# Fitting an antibody to a YafQ toxin

The site on this YafQ family toxin, from a type II toxin-antitoxin system of Prevotellaceae, posed a mixed chemical problem. Oily side chains lay beside charged and polar ones, which are costly to take out of water without a new partner.

Target: MELKVTTQFKKDLKRYKHHVNLMNSLEIVLCRLQEEGEVAPEYLPHPLRGDYKDCMECHVMDDFLLIWFDKSEPVIKLLRLGSHAELFGKGKKK

Starting antibody Fv: VH: EVQLVESGGGLVQPDGSLRLSCAVSGYKITKTNYFNWIRQTPGKGLEWVASVILFDMQEYNPSVKGRITISRDGSKNTFYLQMNSLRAEDTAVYYCAKDKLPNKYRVLDVWGQGTLVTVSS VL: DIQLTQSPSSLSASVGDRVTITCRASKSINADGGEGLNWYQQKPGRAPKLLIYASSNLLSGVPSRFSGSGSGTHFTLTISSLQPEDFATYYCQQFEFWLWTFGQGTKVEIK

Here is the predicted structure of the unmutated complex.
């Protein structure tokens, strides 16, 4: 699979690039996604609904989520990286 | 087995430019791979120069920022270090190094043999 | 930025000696944040080689006479019985916020 990124995903990465644990876990997740087209079960991957129809999400670590679109084989488009509150507006972070 | 081979070192005049290459063998590089340039001056220890990380994001040592650019070329399986406005203090052996995450701790596990850059007076 | 200071800068020892090298960080290293102190060996004319990661974890294939310990700001590398192939320069190294910081090195020479 080839990974492509959106402008918003690049902004999300820049926001969190100094979060060492998150970036390290994300690298592990992305490498498997690229090599096998899926993430490991421990990251709890599942499909999304509504505005993210045809997208998948997983838990990279703690409350941090990765959202991607995978209906364009052999391409996977990375859409978002962030906390649940930041991506969905619920449980607003202080 | 993963191997890194640096090339492009040599003698250059002050304020000159030089491009170093790091050829990767043993796997195909992708935008999820991280690579680093580390230099070592004669009589001094090791100094980090630059990294390319996820999706071509780049990090630089402040001492070289603005003069040095790291880049990736997946079609040639190669990383580059473009060095401009070279100074005497840039004289060093330059290593490329691949990182790894044993137990989620980042380390430099594979190093090239090094290439010498000499900035003449 | 973090600074790493090694002690001693050099030492002379005989085969069979116990050798201890220290590395002091200018601020505490947060292991829970994915930061760790690593140790490398470098022989003349060769690239550094990783020995120990995250203070105390011995890399596969590294002889068991090497050990590391420490936390916070104080870390040690110990060689329990020095061998002829152990005469080299040793560096501690820390990764934080995409900065790779090295100590100045400790040269271990034959007495």
């Amino acid at each position: 699979m080839e990974l492509k990124v959106t402008t918003q995903f690049k902004k999300d990465l820049k926001r969190y690039k100094h979060h060492v644990n998150l970036m390290n876990s994300l690298e592990i997740v992305l490498c498997r996604l690229q090599e096998e087209g899926e993430v490991a079960p421990e990251y709890l991957p599942h499909p999304l609904r509504g505005d993210y129809k045809d997208c998948m999400e997983c838990h990279v670590m703690d409350d941090f989520l990765l959202i991607w679109f995978d209906k364009s084989e052999p391409v996977i488009k990375l859409l978002r990286l962030g906390s649940h509150a930041e991506l969905f507006g619920k449980g607003k972070k202080k | 087995e993963v191997q890194l081979v640096e090339s492009g070192g040599g003698l250059v005049q002050p304020d000159g430019s030089l491009r170093l290459s790091c050829a990767v063998s043993g796997y195909k590089i992708t935008k999820t791979n991280y690579f680093n340039w580390i230099r070592q001056t004669p009589g001094k220890g090791l100094e980090w120069v630059a990294s390319v990380i996820l999706f071509d994001m780049q990090e630089y040592n402040p001492s070289v920022k603005g003069r040095i650019t790291i880049s990736r070329d997946g079609s040639k399986n190669t990383f580059y270090l473009q060095m401009n406005s070279l100074r005497a203090e840039d004289t060093a052996v330059y290593y490329c190094a691949k990182d790894k995450l044993p137990n989620k701790y980042r380390v430099l596990d594979v190093w090239g043999q090094g290439t010498l850059v000499t900035v003449s007076s | 930025d973090i600074q790493l200071t090694q002690s001693p800068s050099s030492l002379s020892a005989s085969v069979g000696d116990r050798v201890t090298i220290t590395c002091r960080a200018s601020k505490s290293i947060n292991a829970d944040g994915g930061e760790g102190l690593n140790w490398y060996q470098q022989k003349p004319g060769r690239a550094p080689k990783l020995l120990i990661y995250a203070s105390s974890n011995l890399l596969s294939g590294v002889p068991s006479r090497f050990s590391g310990s420490g936390s916070g700001t104080h870390f040690t590398l110990t060689i329990s019985s020095l061998q002829p192939e152990d005469f080299a320069t040793y560096y501690c190294q820390q990764f934080e916020f995409w900065l790779w910081t090295f100590g100045q090195g400790t040269k271990v020479e034959i007495k």

All structures and binding effects here were computed, and none was measured. Numbering runs sequentially along each chain, without an antibody scheme. Antibody residues carry VH or VL, and unlabelled residues belong to the toxin. Each mutant was made from, and compared with, the best so far, called the working design.

## The Asn24–Gln34 stretch and the hydrophobic patch

The first mutant was VH Thr30→Ser + VH Lys104→Leu. The threonine had packed against and hydrogen-bonded to Gln34, while the lysine lay against Ile28. With these swaps, the predicted complex was about as tight as before. Serine kept its hydrogen bond, and leucine still covered Ile28. New contacts with Asn24 may have offset the loss of VH Thr32's bond to Gln34.

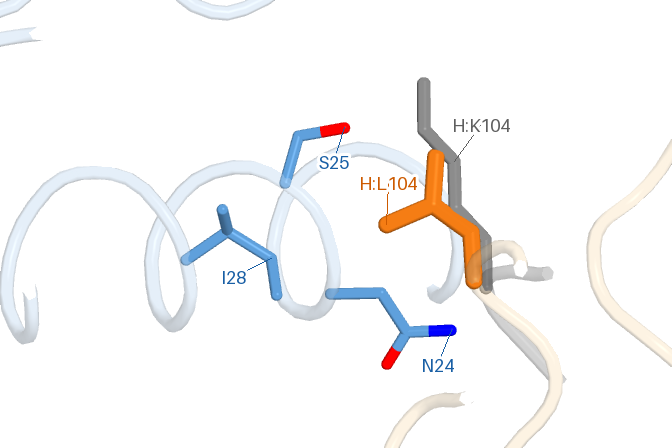
VH Lys104→Leu beside Asn24 and Ile28, with the old side chain gray, the new one orange and the toxin's residues blue. Each close-up shows one of several predicted models, with close polar atoms joined by dashes; only those that persist from model to model count as bonds in the text.

VH Leu54→Tyr + VH Phe55→Tyr replaced a leucine touching Leu26 and Leu30 and a phenylalanine nestled among Leu3, Val5, Phe9, Leu13, Leu30 and Leu78. The computed effect was strongly unfavorable. No reliable pose emerged, so crowding of this hydrophobic patch by larger, more polar groups was only a guess.

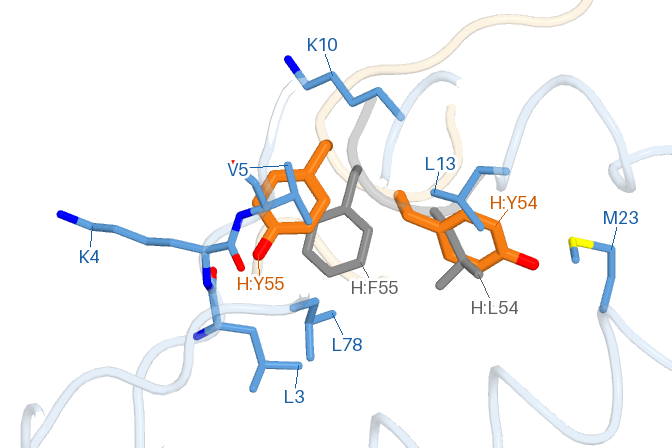
VH Leu54→Tyr + VH Phe55→Tyr, overlaid on the working design's pose near Leu3, Val5, Leu13 and Leu78.

VH Phe55→Tyr + VL Phe95→Asn changed that same phenylalanine and another resting on Val20. This mutant was modelled as a badly compromised binder. Tyrosine lost Phe9 and Leu30, and asparagine hardly reached Val20, suggesting poorer nonpolar packing in both places.

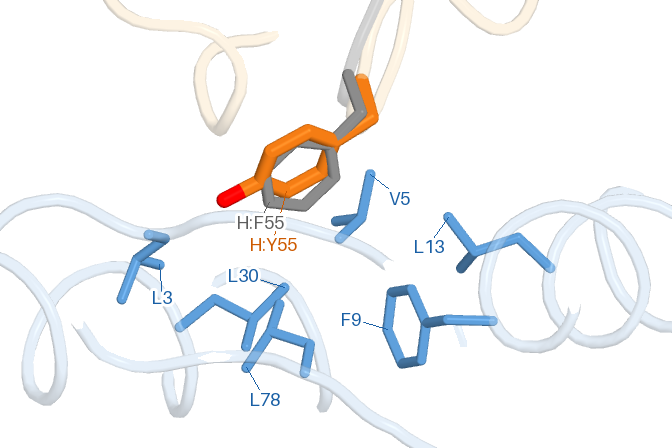
VH Phe55→Tyr among Phe9, Leu13, Leu30 and Leu78.

## The edges at Asn21 and Gln34

VL Gly33→Leu + VL Gly34→Ala altered two glycines, the first grazing Val20 and Asn21, the second bonding to Asn21 through its backbone. Predicted binding stayed much as before. Both new residues only skimmed the toxin, and the hydrogen bond vanished, apparently at little cost.

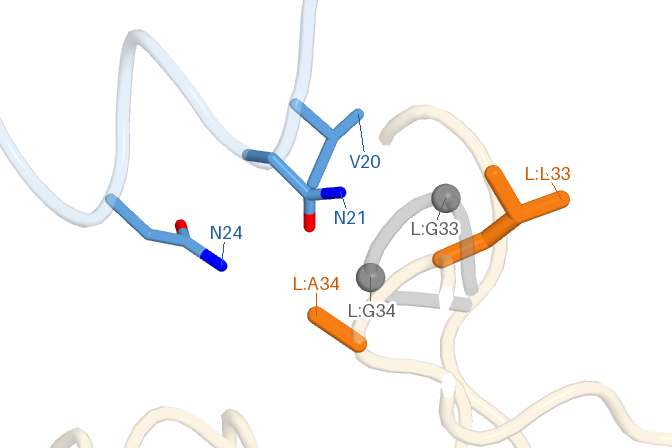
VL Gly33→Leu + VL Gly34→Ala near Val20, Asn21 and Asn24.

In VH Lys28→Thr + VH Thr32→Val, the old lysine had no lasting contact, and the old threonine hydrogen-bonded to Gln34. I read the prediction as a non-event. VH position 28 stayed unengaged, while valine settled against Leu30 and Cys31, perhaps repaying the lost bond with packing.

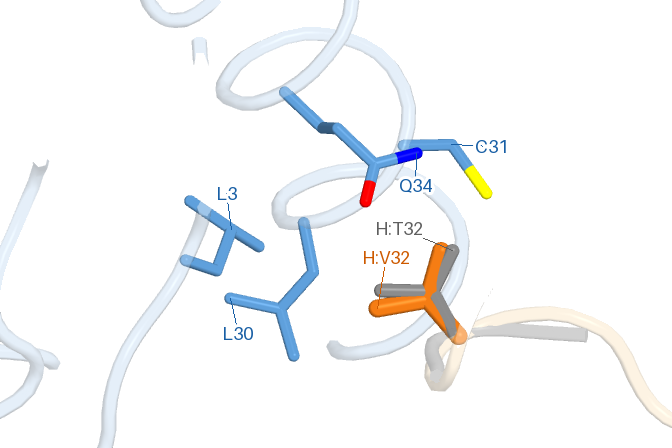
VH Thr32→Val beside Leu30, Cys31 and Gln34.

## Around Glu27

VH Thr32→Gly + VH Arg106→Gly removed that Gln34 partner and an arginine that hydrogen-bonded to Asn24 and formed a salt bridge with Glu27. With both glycines introduced, the modelled complex was far weaker. Those bonds disappeared and the pose shifted. VH Tyr34 gained a hydrogen bond to Glu27, probably a poor substitute for a charged partner.

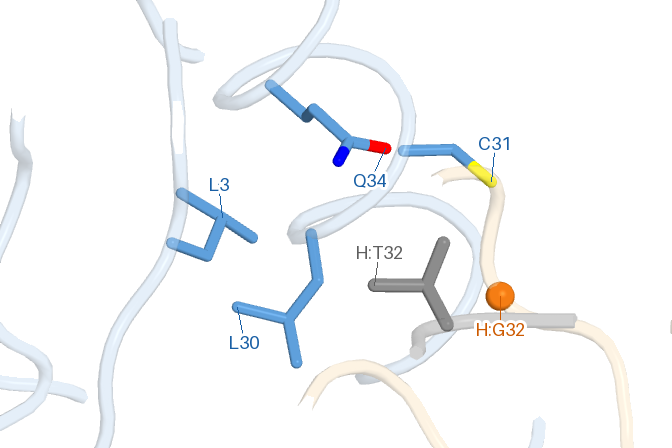
VH Thr32→Gly near Leu30, Cys31 and Gln34.

VH Tyr34→Phe + VH Phe55→Tyr took a hydroxyl from the ring against Glu27 and added one to the ring in the hydrophobic patch. The predicted effect was unfavorable. VH Phe34 still met Glu27, but VH Tyr55 lost Leu3, Phe9 and Leu30, suggesting that the oily patch accommodated a hydroxyl poorly.

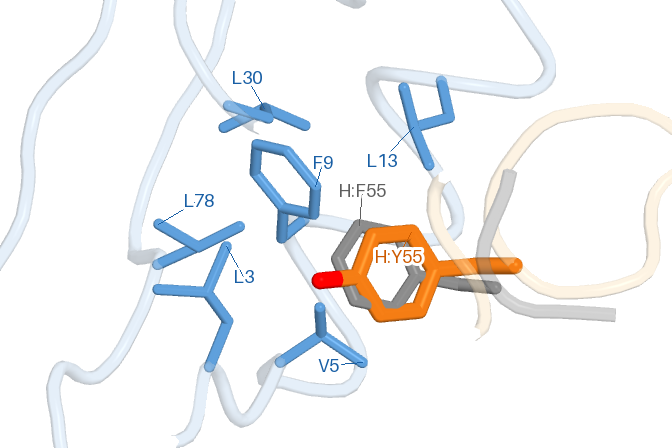
VH Phe55→Tyr with Leu3, Phe9, Leu13 and Leu30.

VH Thr32→Asn + VH Leu101→Lys changed the Gln34 partner and a leucine lying across Asn24, Glu27 and Ile28. The mutant behaved as a much poorer binder in the computation. Without a trustworthy pose, contacts could not explain why.

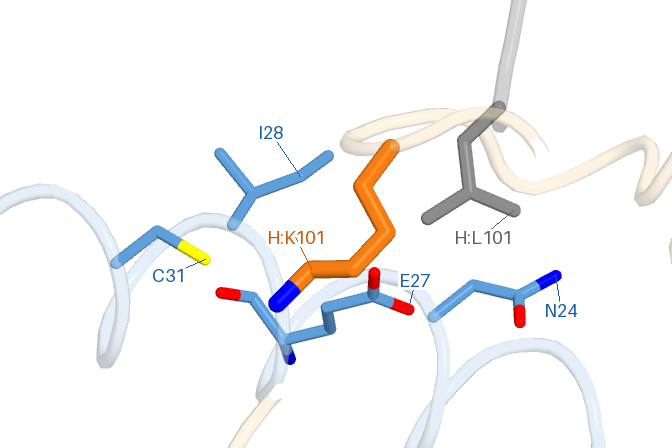
VH Leu101→Lys, overlaid on the working design's pose beside Asn24, Glu27 and Ile28.

## The Lys17–His18 loop

VL Gly33→Asn + VL Phe97→Lys replaced the glycine grazing Val20 and Asn21 and a ring that only brushed His18 and Val20. With this pair, the predicted complex strengthened, and the mutant became the working design. Asparagine remained peripheral, but lysine packed against His18, and VH Ile53 and VH Glu59 gained packing on Lys17. A flexible, polar side chain may have suited this loop better than a loosely engaged ring, though neither swap was tested alone.

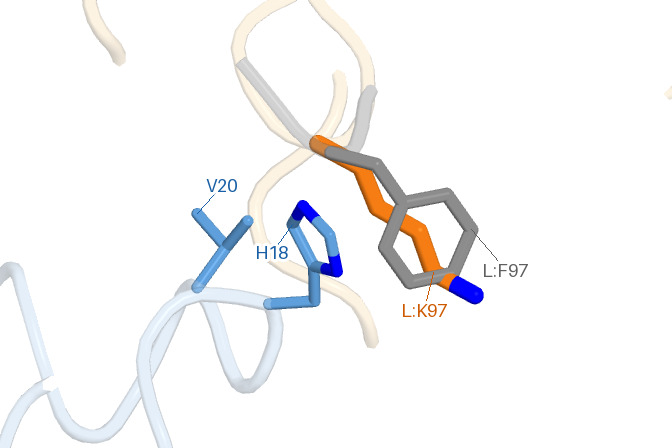
VL Phe97→Lys beside His18 and Val20.

VH Glu59→Lys + VL Lys97→Thr changed the glutamate salt-bridged to Lys17 and the new His18 partner. I took the prediction as a loss for binding. VH Lys59 placed a positive charge near Lys17, probably repelling it, and threonine lost touch with His18.

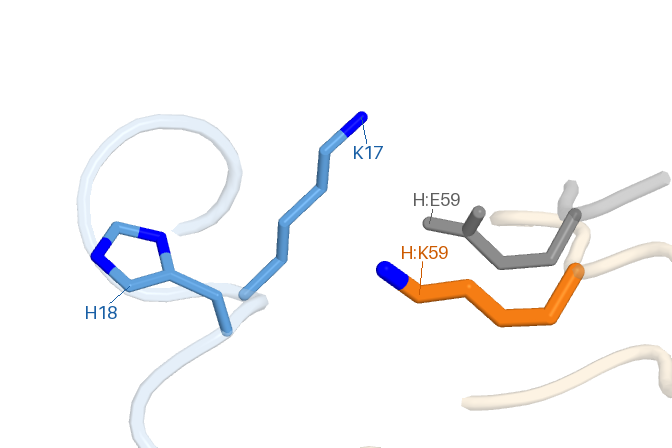
VH Glu59→Lys near Lys17 and His18.

VH Glu59→Tyr + VL Asn33→Ser replaced the same salt-bridging glutamate and the asparagine skimming Val20 and Asn21. Once these were introduced, the computed complex was weaker. Serine stayed peripheral, while tyrosine lay against Lys17 and hydrogen-bonded to its backbone. Neutral contacts apparently could not replace the charge pair.

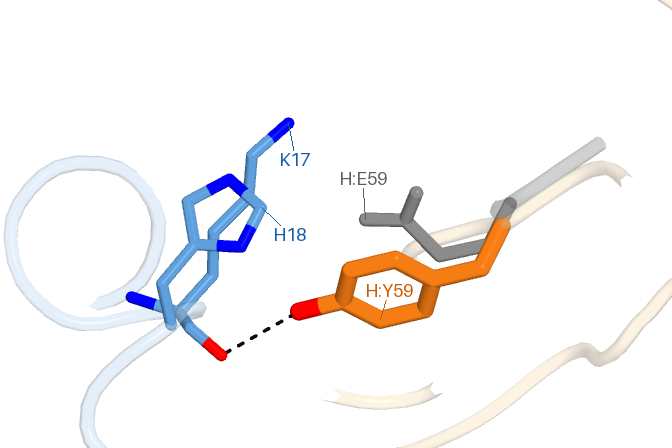
VH Glu59→Tyr beside Lys17 and His18.

## Leu30 and its neighbours

VH Leu54→Phe + VL Asn33→Gly enlarged the residue on Leu26 and Leu30 and restored the glycine near Val20 and Asn21. The modelled effect was sharply unfavorable. The ring additionally reached Leu13, Met23 and Glu27, but VH Phe55 lost Leu13 and VH Thr32 lost its Gln34 bond. The extra bulk probably won its contacts by displacing its neighbours.

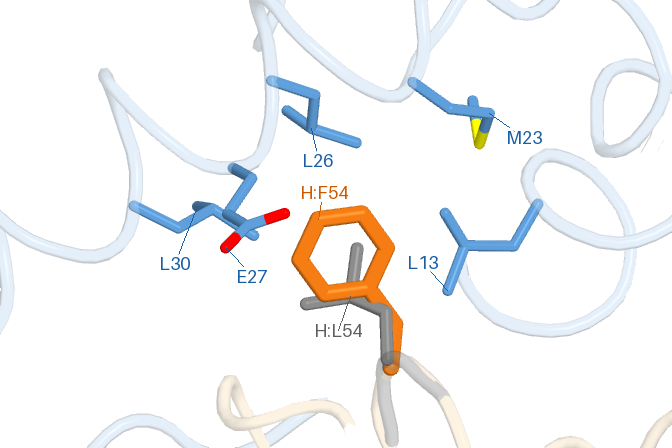
VH Leu54→Phe among Leu13, Met23, Leu26, Glu27 and Leu30.

VH Thr30→Asn + VH Thr32→Gly replaced both threonines that hydrogen-bonded to Gln34. This mutant was predicted to be a far poorer binder. Asparagine scarcely reached Gln34 and glycine only grazed Glu27, which likely left this edge with neither bonds nor compensating packing.

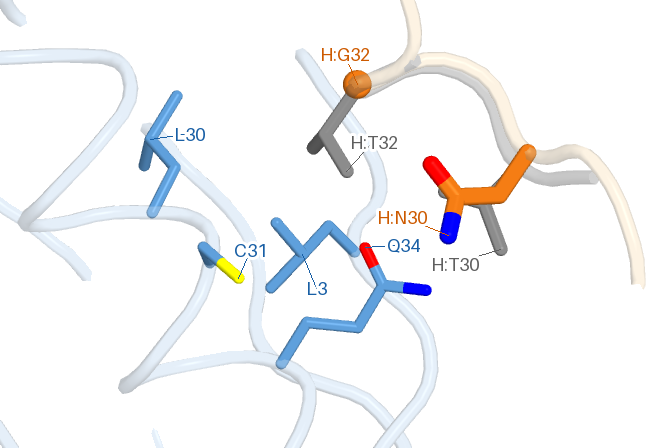
VH Thr30→Asn + VH Thr32→Gly near Leu30, Cys31 and Gln34.

VH Ile53→Leu + VH Phe55→Leu changed an isoleucine against Lys17 and the ring then touching Leu3, Val5, Phe9, Leu13 and Leu78. Owing to the pair, the computed complex strengthened, and both swaps entered the working design. VH Leu53 hardly met Lys17, while VH Leu55 contacted Phe9, Leu13, Leu30 and Leu78. VH Lys31 gained a hydrogen bond to Leu3's backbone, and VH Thr32 packed against Leu30 and Cys31. A smaller, still oily side chain may have let the adjacent loop settle closer, although the credit could not be divided.

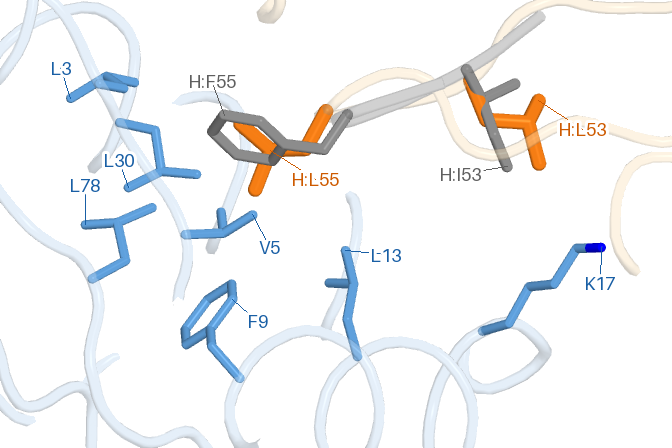
VH Ile53→Leu + VH Phe55→Leu with Phe9, Leu13, Lys17, Leu30 and Leu78.

VH Leu55→Thr + VL Gly34→Tyr replaced that leucine in the patch and the glycine bonded to Asn21. I read the prediction as a large loss. Threonine reached only Val5 and Leu13, probably being too short and polar. Tyrosine leaned on Asn21, but the backbone bonds to it from VL positions 32 and 34 disappeared, as did VH Lys31's bond to Leu3.

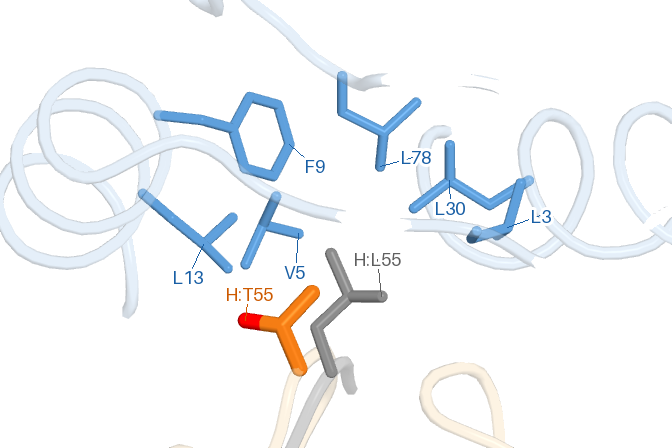
VH Leu55→Thr among Val5, Phe9, Leu13, Leu30 and Leu78.

## The whole interface

The best design carried VH Ile53→Leu + VH Phe55→Leu + VL Gly33→Asn + VL Phe97→Lys. It was predicted to bind far better than the starting antibody, with a confidently modelled interface.

Final design: VH: EVQLVESGGGLVQPDGSLRLSCAVSGYKITKTNYFNWIRQTPGKGLEWVASVLLLDMQEYNPSVKGRITISRDGSKNTFYLQMNSLRAEDTAVYYCAKDKLPNKYRVLDVWGQGTLVTVSS VL: DIQLTQSPSSLSASVGDRVTITCRASKSINADNGEGLNWYQQKPGRAPKLLIYASSNLLSGVPSRFSGSGSGTHFTLTISSLQPEDFATYYCQQFEKWLWTFGQGTKVEIK

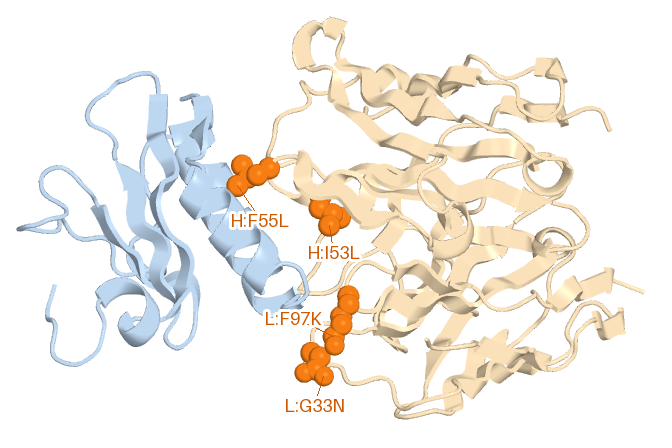
The final complex, with the toxin pale blue, the antibody pale orange and side chains changed from the start as orange spheres.

Because swaps came in pairs, preferences at single positions remained inferences. The predictions favored medium-sized nonpolar side chains, VH Leu54 and VH Leu55, on the hydrophobic patch. Around it they favored opposite charges, VH Glu59 for Lys17 and VH Arg106 for Glu27, and a small hydroxyl-bearing residue at VH 30 with threonine or valine at VH 32. VH Leu101 on Ile28, VL Phe95 on Val20 and VL Lys97 on His18 extended the packing. The predictions disfavored mutants with aromatic rings at VH 54, hydroxyls at VH 55, glycine at VH 32, or either salt bridge removed.